The target is a putative PIN-family toxin from a toxin-antitoxin system of unclassified Candidatus Altiarchaeales. Its binding site spans helices and loops, with aromatic side chains among polar and charged ones. The binder is a nanobody, and each chain is numbered sequentially. All structures and binding outcomes here are computed predictions, not laboratory measurements.

Target: MKIVVLDTNILISATFWDGNESKLIEKVEEENVVMVTSPEILDEFRRTLAKDRFPLTSEEIDDTVSRMSLLAMIIHPQTKVNVVKDDLEDNKFLECALDAGADFIVSGDRHLLDLKIFKGIKIVKCKKFLEIFGN

Starting nanobody: EVQLVESGGGTVQPGGSLRLSCEVSGTDVSKLIAGWDRQAPGKQRELVATIDTKGGTGYADSVKGRFAISRDKDKNTVYLEMNNLKPEDTAVYYCDVVWFDYDTGQLLDSWGQGTQVTVSS

Each candidate is built from, and compared with, the parent sequence, meaning the best design so far. All substitutions are in the binder.

Problem: What does Thr53Leu/Phe100Leu do? Thr53 in CDR2 hydrogen-bonds to the target's Phe16 backbone and touches Trp17. Phe100 in CDR3 rests against target Asn9, Ser13, Trp17 and Glu21.

Solution: Predicted binding is essentially unchanged, and the parent sequence stays. The Phe16 bond and several other contacts disappear, but both leucines still reach target Trp17, which may explain the tolerance.

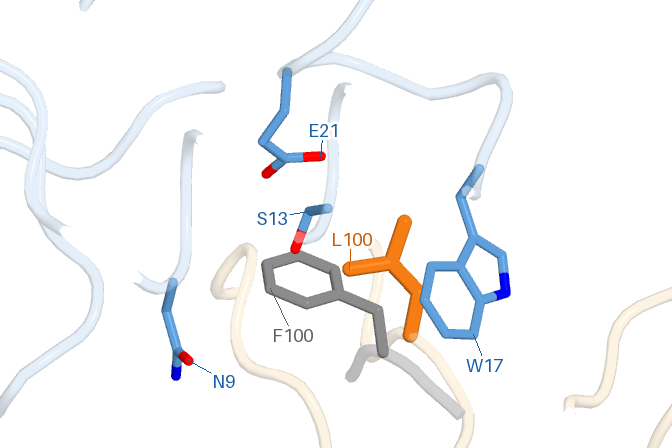
Phe100Leu, with the old side chain gray, the new one orange, and target Asn9, Ser13, Trp17 and Glu21 blue. Only one of the repeated predictions is pictured each time, with dashes for its possible hydrogen bonds; the text counts only contacts that most of the models share.

Problem: How does Asp52Tyr/Trp99Leu fare? Binder Asp52 in CDR2 lies against target Pro55, while Trp99 in CDR3 only grazes target Trp17.

Solution: The modelled interaction gets weaker, so the candidate is dropped. Tyr52 meets target Phe16 and Leu56, and Leu99 remains marginal. Binder Thr50 loses its hydrogen bond to the target's Arg53 backbone, a plausible cause, though neither substitution is isolated.

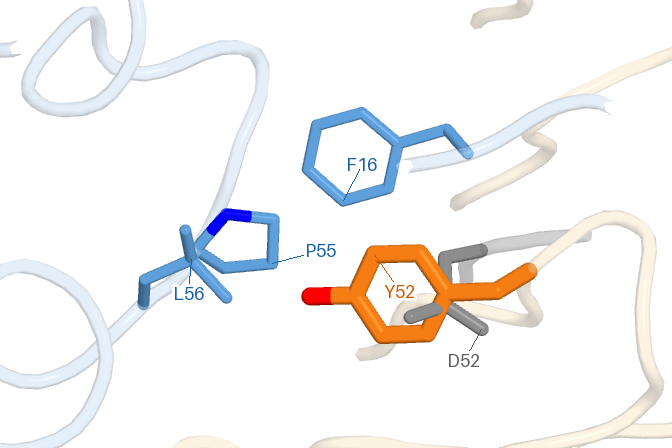
Asp52Tyr beside target Phe16, Pro55 and Leu56.

Problem: What follows from Lys31Ser/Thr104Ser? Lys31 in CDR1 hydrogen-bonds through its backbone to target Trp17, and Thr104 in CDR3 brushes target Gly108.

Solution: Predicted binding is improved, and both substitutions are kept. Ser31 preserves the backbone bond, Ser104 lightly touches target Gly108 and Lys125, and binder Asp52 gains contact with target Phe16. These small shifts do not clearly explain the gain.

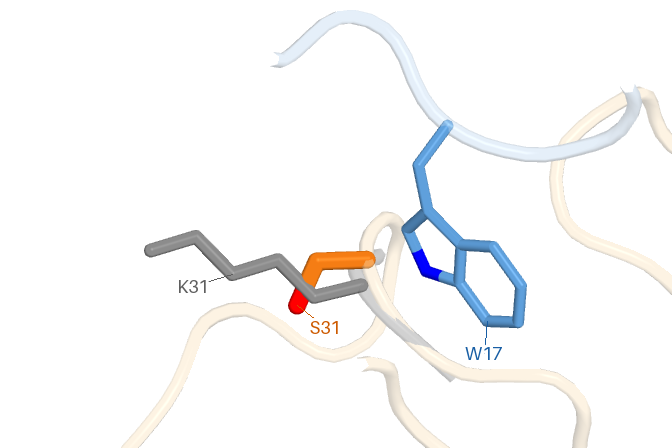
Lys31Ser next to target Trp17.

Problem: What about Gly56Ser/Leu107Glu? Gly56 in CDR2 just reaches target Pro55, and Leu107 in CDR3 nestles against target Asn9, Ile12 and Trp17.

Solution: The pair is strongly disfavored by the calculation and is discarded. No reliable binding arrangement emerges. Placing a carboxylate against largely nonpolar neighbors is probably costly, though this candidate cannot separate the two changes.

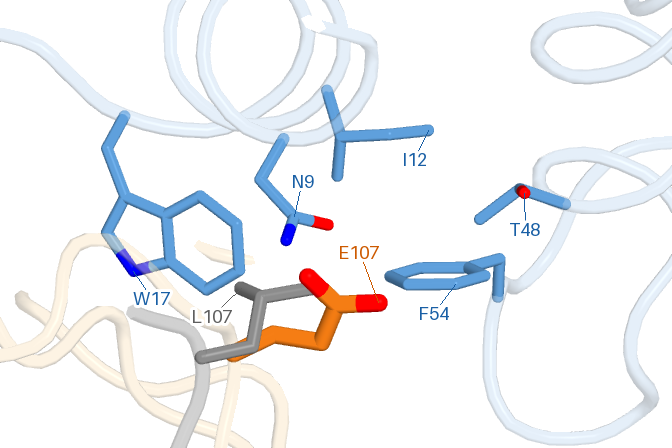
Leu107Glu with target Asn9, Ile12, Trp17, Thr48 and Phe54.

Problem: How does Thr53Gln/Phe100Asn compare? Binder Thr53 bonds to the target's Phe16 backbone and contacts Phe16 and Trp17. Phe100 touches target Asn9, Ser13, Trp17 and Glu21.

Solution: This candidate is expected to be a weaker binder and is set aside. Gln53 keeps the backbone bond but leaves target Trp17, while Asn100 hydrogen-bonds to target Glu21 and leaves Asn9. Reduced nonpolar packing at either position may be responsible.

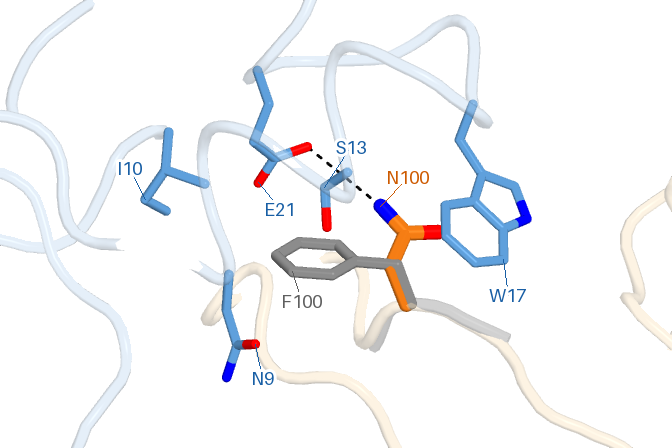
Phe100Asn among target Asn9, Ile10, Ser13, Trp17 and Glu21.

Problem: What is the effect of Lys54Arg/Tyr102Phe? Lys54 in CDR2 hydrogen-bonds to the target's Thr15 backbone, and Tyr102 in CDR3 lies against target Gly19 and Glu21.

Solution: The modelled interaction gets stronger, making this the parent sequence. Arg54 keeps the bond and adds contact with target Phe16, while Phe102 adds target Trp17. Fuller coverage of these aromatic residues by either substitution could account for the gain.

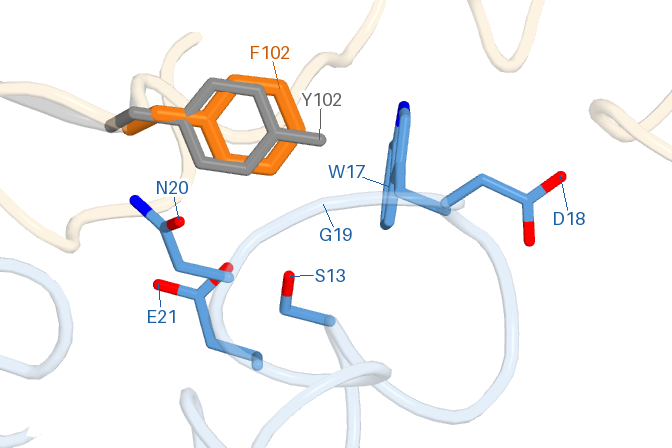
Tyr102Phe near target Trp17, Gly19, Asn20 and Glu21.

Problem: What happens with Thr50Ile? Thr50 in CDR2 hydrogen-bonds to the target's Arg53 backbone and touches Pro55.

Solution: Predicted binding is greatly reduced, so threonine stays. Ile50 contacts target Arg53, Phe54 and Pro55 but has no hydroxyl to make the bond, and binder Asp52 and Arg54 lose touch with target Phe16. Extra nonpolar surface apparently cannot replace this polar anchor.

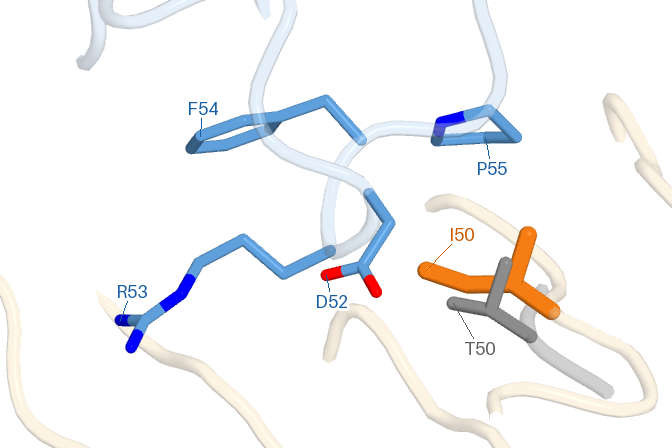
Thr50Ile beside target Asp52, Arg53, Phe54 and Pro55.

Problem: Where does Asp52Gln lead? Binder Asp52 now rests against target Phe16 and Pro55.

Solution: It is predicted to diminish binding sharply and is not kept. Gln52 hydrogen-bonds to target Glu60 but leaves Pro55, and binder Thr50 loses its bond to the target backbone. The tyrosine candidate shows the same losses, suggesting that larger side chains here disturb the neighboring anchor.

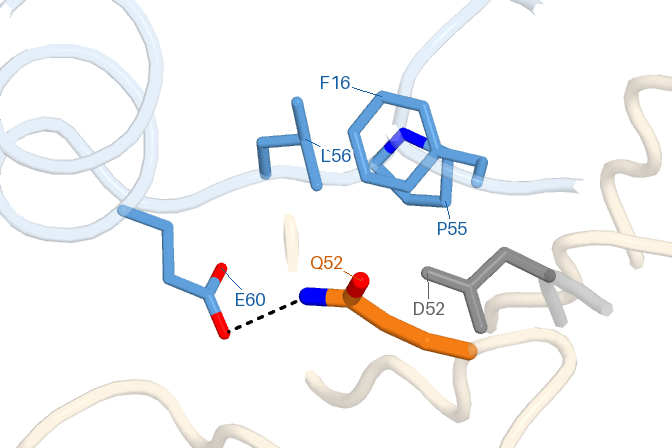
Asp52Gln with target Phe16, Pro55, Leu56 and Glu60.

Problem: What does Gly105Arg change? Gly105 in CDR3 makes only glancing contact with target Asn9 and Gly108.

Solution: The calculation heavily disfavors it, and glycine remains. The nanobody can no longer be placed with confidence. There may be no room for a long side chain, or the loop may need glycine's backbone flexibility.

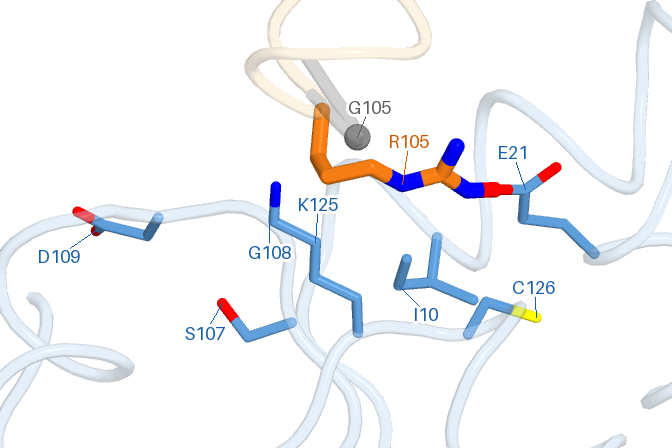
Gly105Arg amid target Ile10, Glu21, Gly108, Asp109 and Lys125.

Problem: How does Thr53Ser fare? Binder Thr53 bonds to the target's Phe16 backbone and leans on Trp17.

Solution: A much weaker binder is expected, so the parent sequence stands. Serine keeps the bond but, lacking threonine's methyl group, loses target Trp17. Binder Asp52 also leaves target Phe16, although binder Arg54 gains a salt bridge to target Asp18. Together with the leucine and glutamine candidates, this suggests that touching Trp17 matters more here than the hydrogen bond.

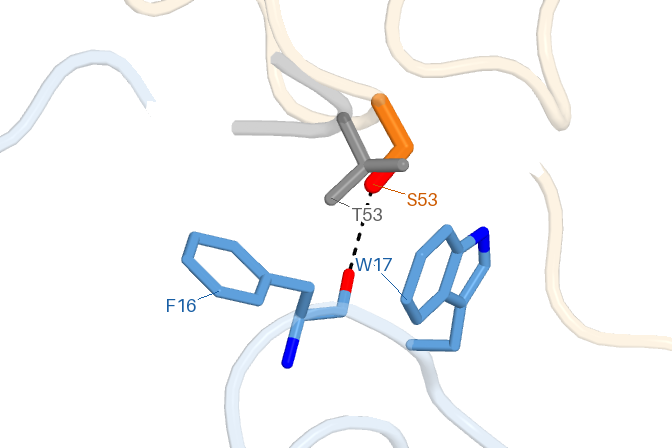
Thr53Ser next to target Phe16 and Trp17.

Problem: What comes of Ser31Pro/Leu107Pro? The Ser31 backbone bonds to target Trp17, and Leu107 contacts target Asn9, Ile12 and Trp17.

Solution: Predicted binding falls steeply, and neither is retained. The modelled complex is too uncertain to interpret. Proline restricts the backbone and removes its amide hydrogen, so either loop could be distorted.

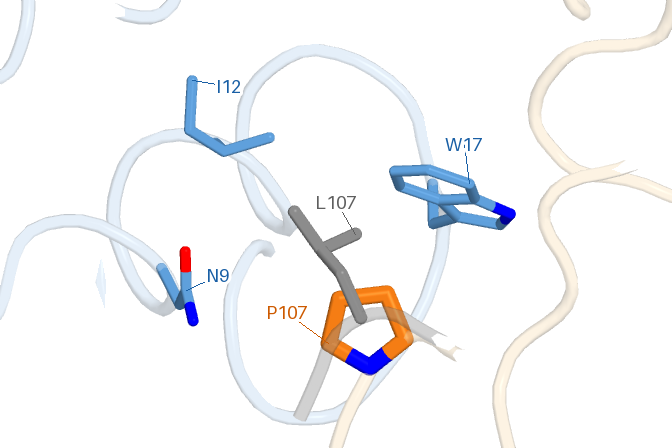
Leu107Pro laid onto the parent sequence's pose, with target Asn9, Ile12 and Trp17.

Problem: What does Gly56Ser do alone? Binder Gly56 skims target Pro55.

Solution: Predicted binding is about the same, and the parent sequence is retained. Ser56 still only skims Pro55, while binder Gln106 gains a bond to the target's Gly108 backbone. This tolerance points to Leu107Glu as the likely cause of the earlier pair's decline.

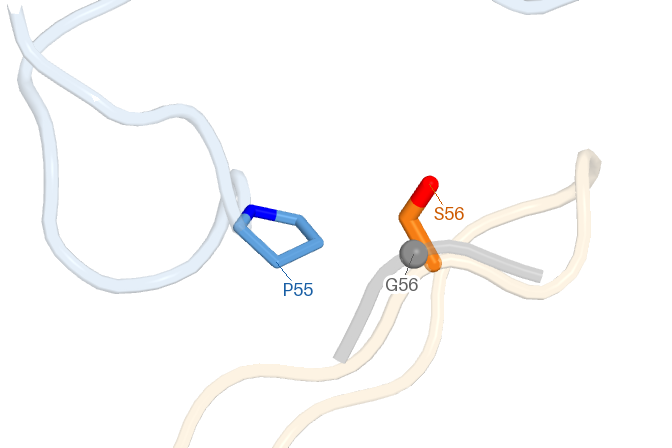
Gly56Ser beside target Pro55.

Problem: How does Phe102Trp/Gly105Lys compare? Phe102 touches target Trp17, Gly19 and Glu21, and Gly105 brushes target Asn9 and Gly108.

Solution: The modelled interaction gets far weaker, and the candidate is dropped. No dependable placement is found. Lysine may repeat the difficulty seen with arginine at position 105, although the bulky tryptophan could contribute.

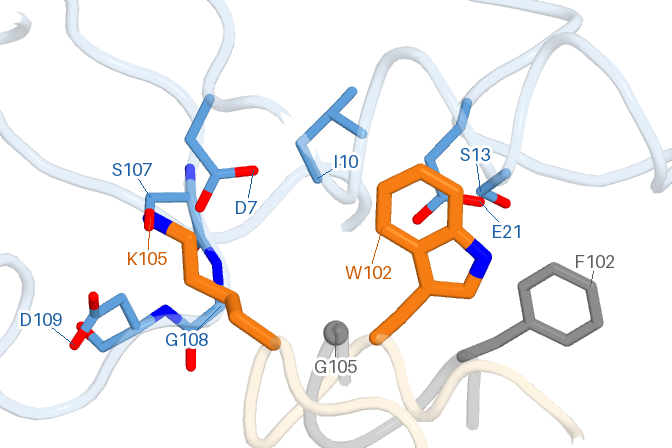
Phe102Trp/Gly105Lys laid onto the parent sequence's pose, with target Asp7, Ile10, Ser13, Glu21 and Gly108.

Problem: What happens with Phe102Glu? The binder's ring lies against target Trp17, Gly19 and Glu21.

Solution: It is predicted to boost binding and is carried forward. Glu102 gives up the ring's packing, settles against target Asn20 and hydrogen-bonds to its backbone and side chain. Binder Gln106 also bonds to the target's Gly108 backbone. The Asn20 bonds seem to outweigh any repulsion from nearby target Glu21.

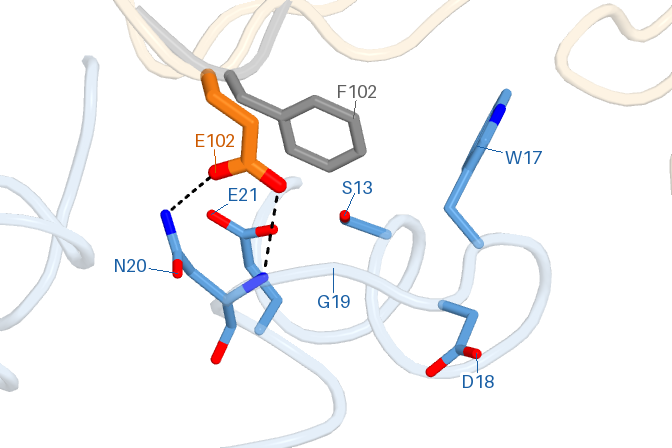
Phe102Glu near target Trp17, Gly19, Asn20 and Glu21.

Problem: What is the effect of Gly35Phe? Gly35 in CDR1 scarcely reaches target Arg53.

Solution: Predicted binding is greatly reduced, so glycine stays. Phe35 presses against target Arg53, which loses its salt bridge to binder Asp96. The ring probably crowds out that charge pair.

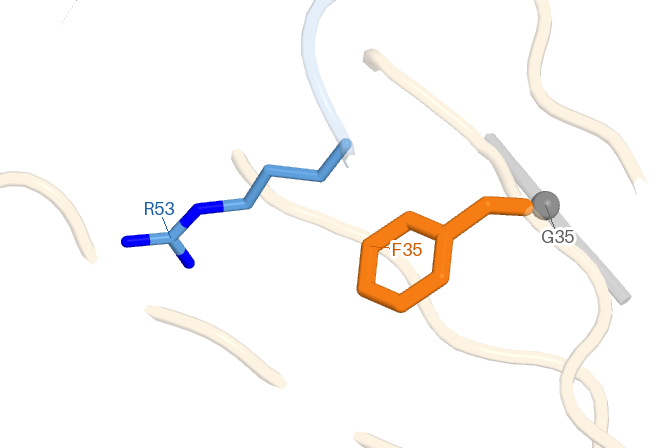
Gly35Phe next to target Arg53.

The best design overall carries Lys31Ser/Lys54Arg/Tyr102Glu/Thr104Ser. It is expected to be a much stronger binder than the starting nanobody, and its interface is modelled with confidence.

Final nanobody: EVQLVESGGGTVQPGGSLRLSCEVSGTDVSSLIAGWDRQAPGKQRELVATIDTRGGTGYADSVKGRFAISRDKDKNTVYLEMNNLKPEDTAVYYCDVVWFDEDSGQLLDSWGQGTQVTVSS

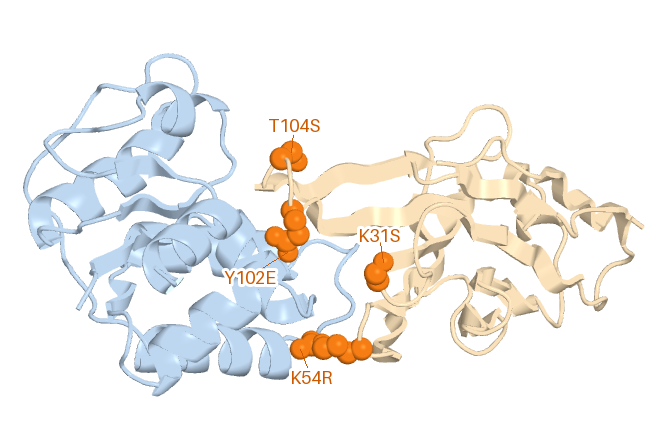
The whole final complex, with the target pale blue, the binder pale orange and side chains that differ from the start as orange spheres.

The predictions favor a binder that covers target Phe16 and Trp17 with nonpolar groups, supplied by Ile33, Phe100, Leu107 and a side chain at position 53 that reaches Trp17. Around these they favor specific polar links: binder Thr50 to the target's Arg53 backbone, Asp96 to that arginine's charge, Arg54 to the target's Thr15 backbone, and Glu102 to target Asn20. Serines at binder positions 31 and 104 are favored as a pair.

They also favor keeping the binder's compact Asp52 and its glycines at 35 and 105. Changes to avoid are added bulk at those positions, loss of the Thr50 hydroxyl or Thr53 methyl and, probably, a negative charge or proline in place of Leu107.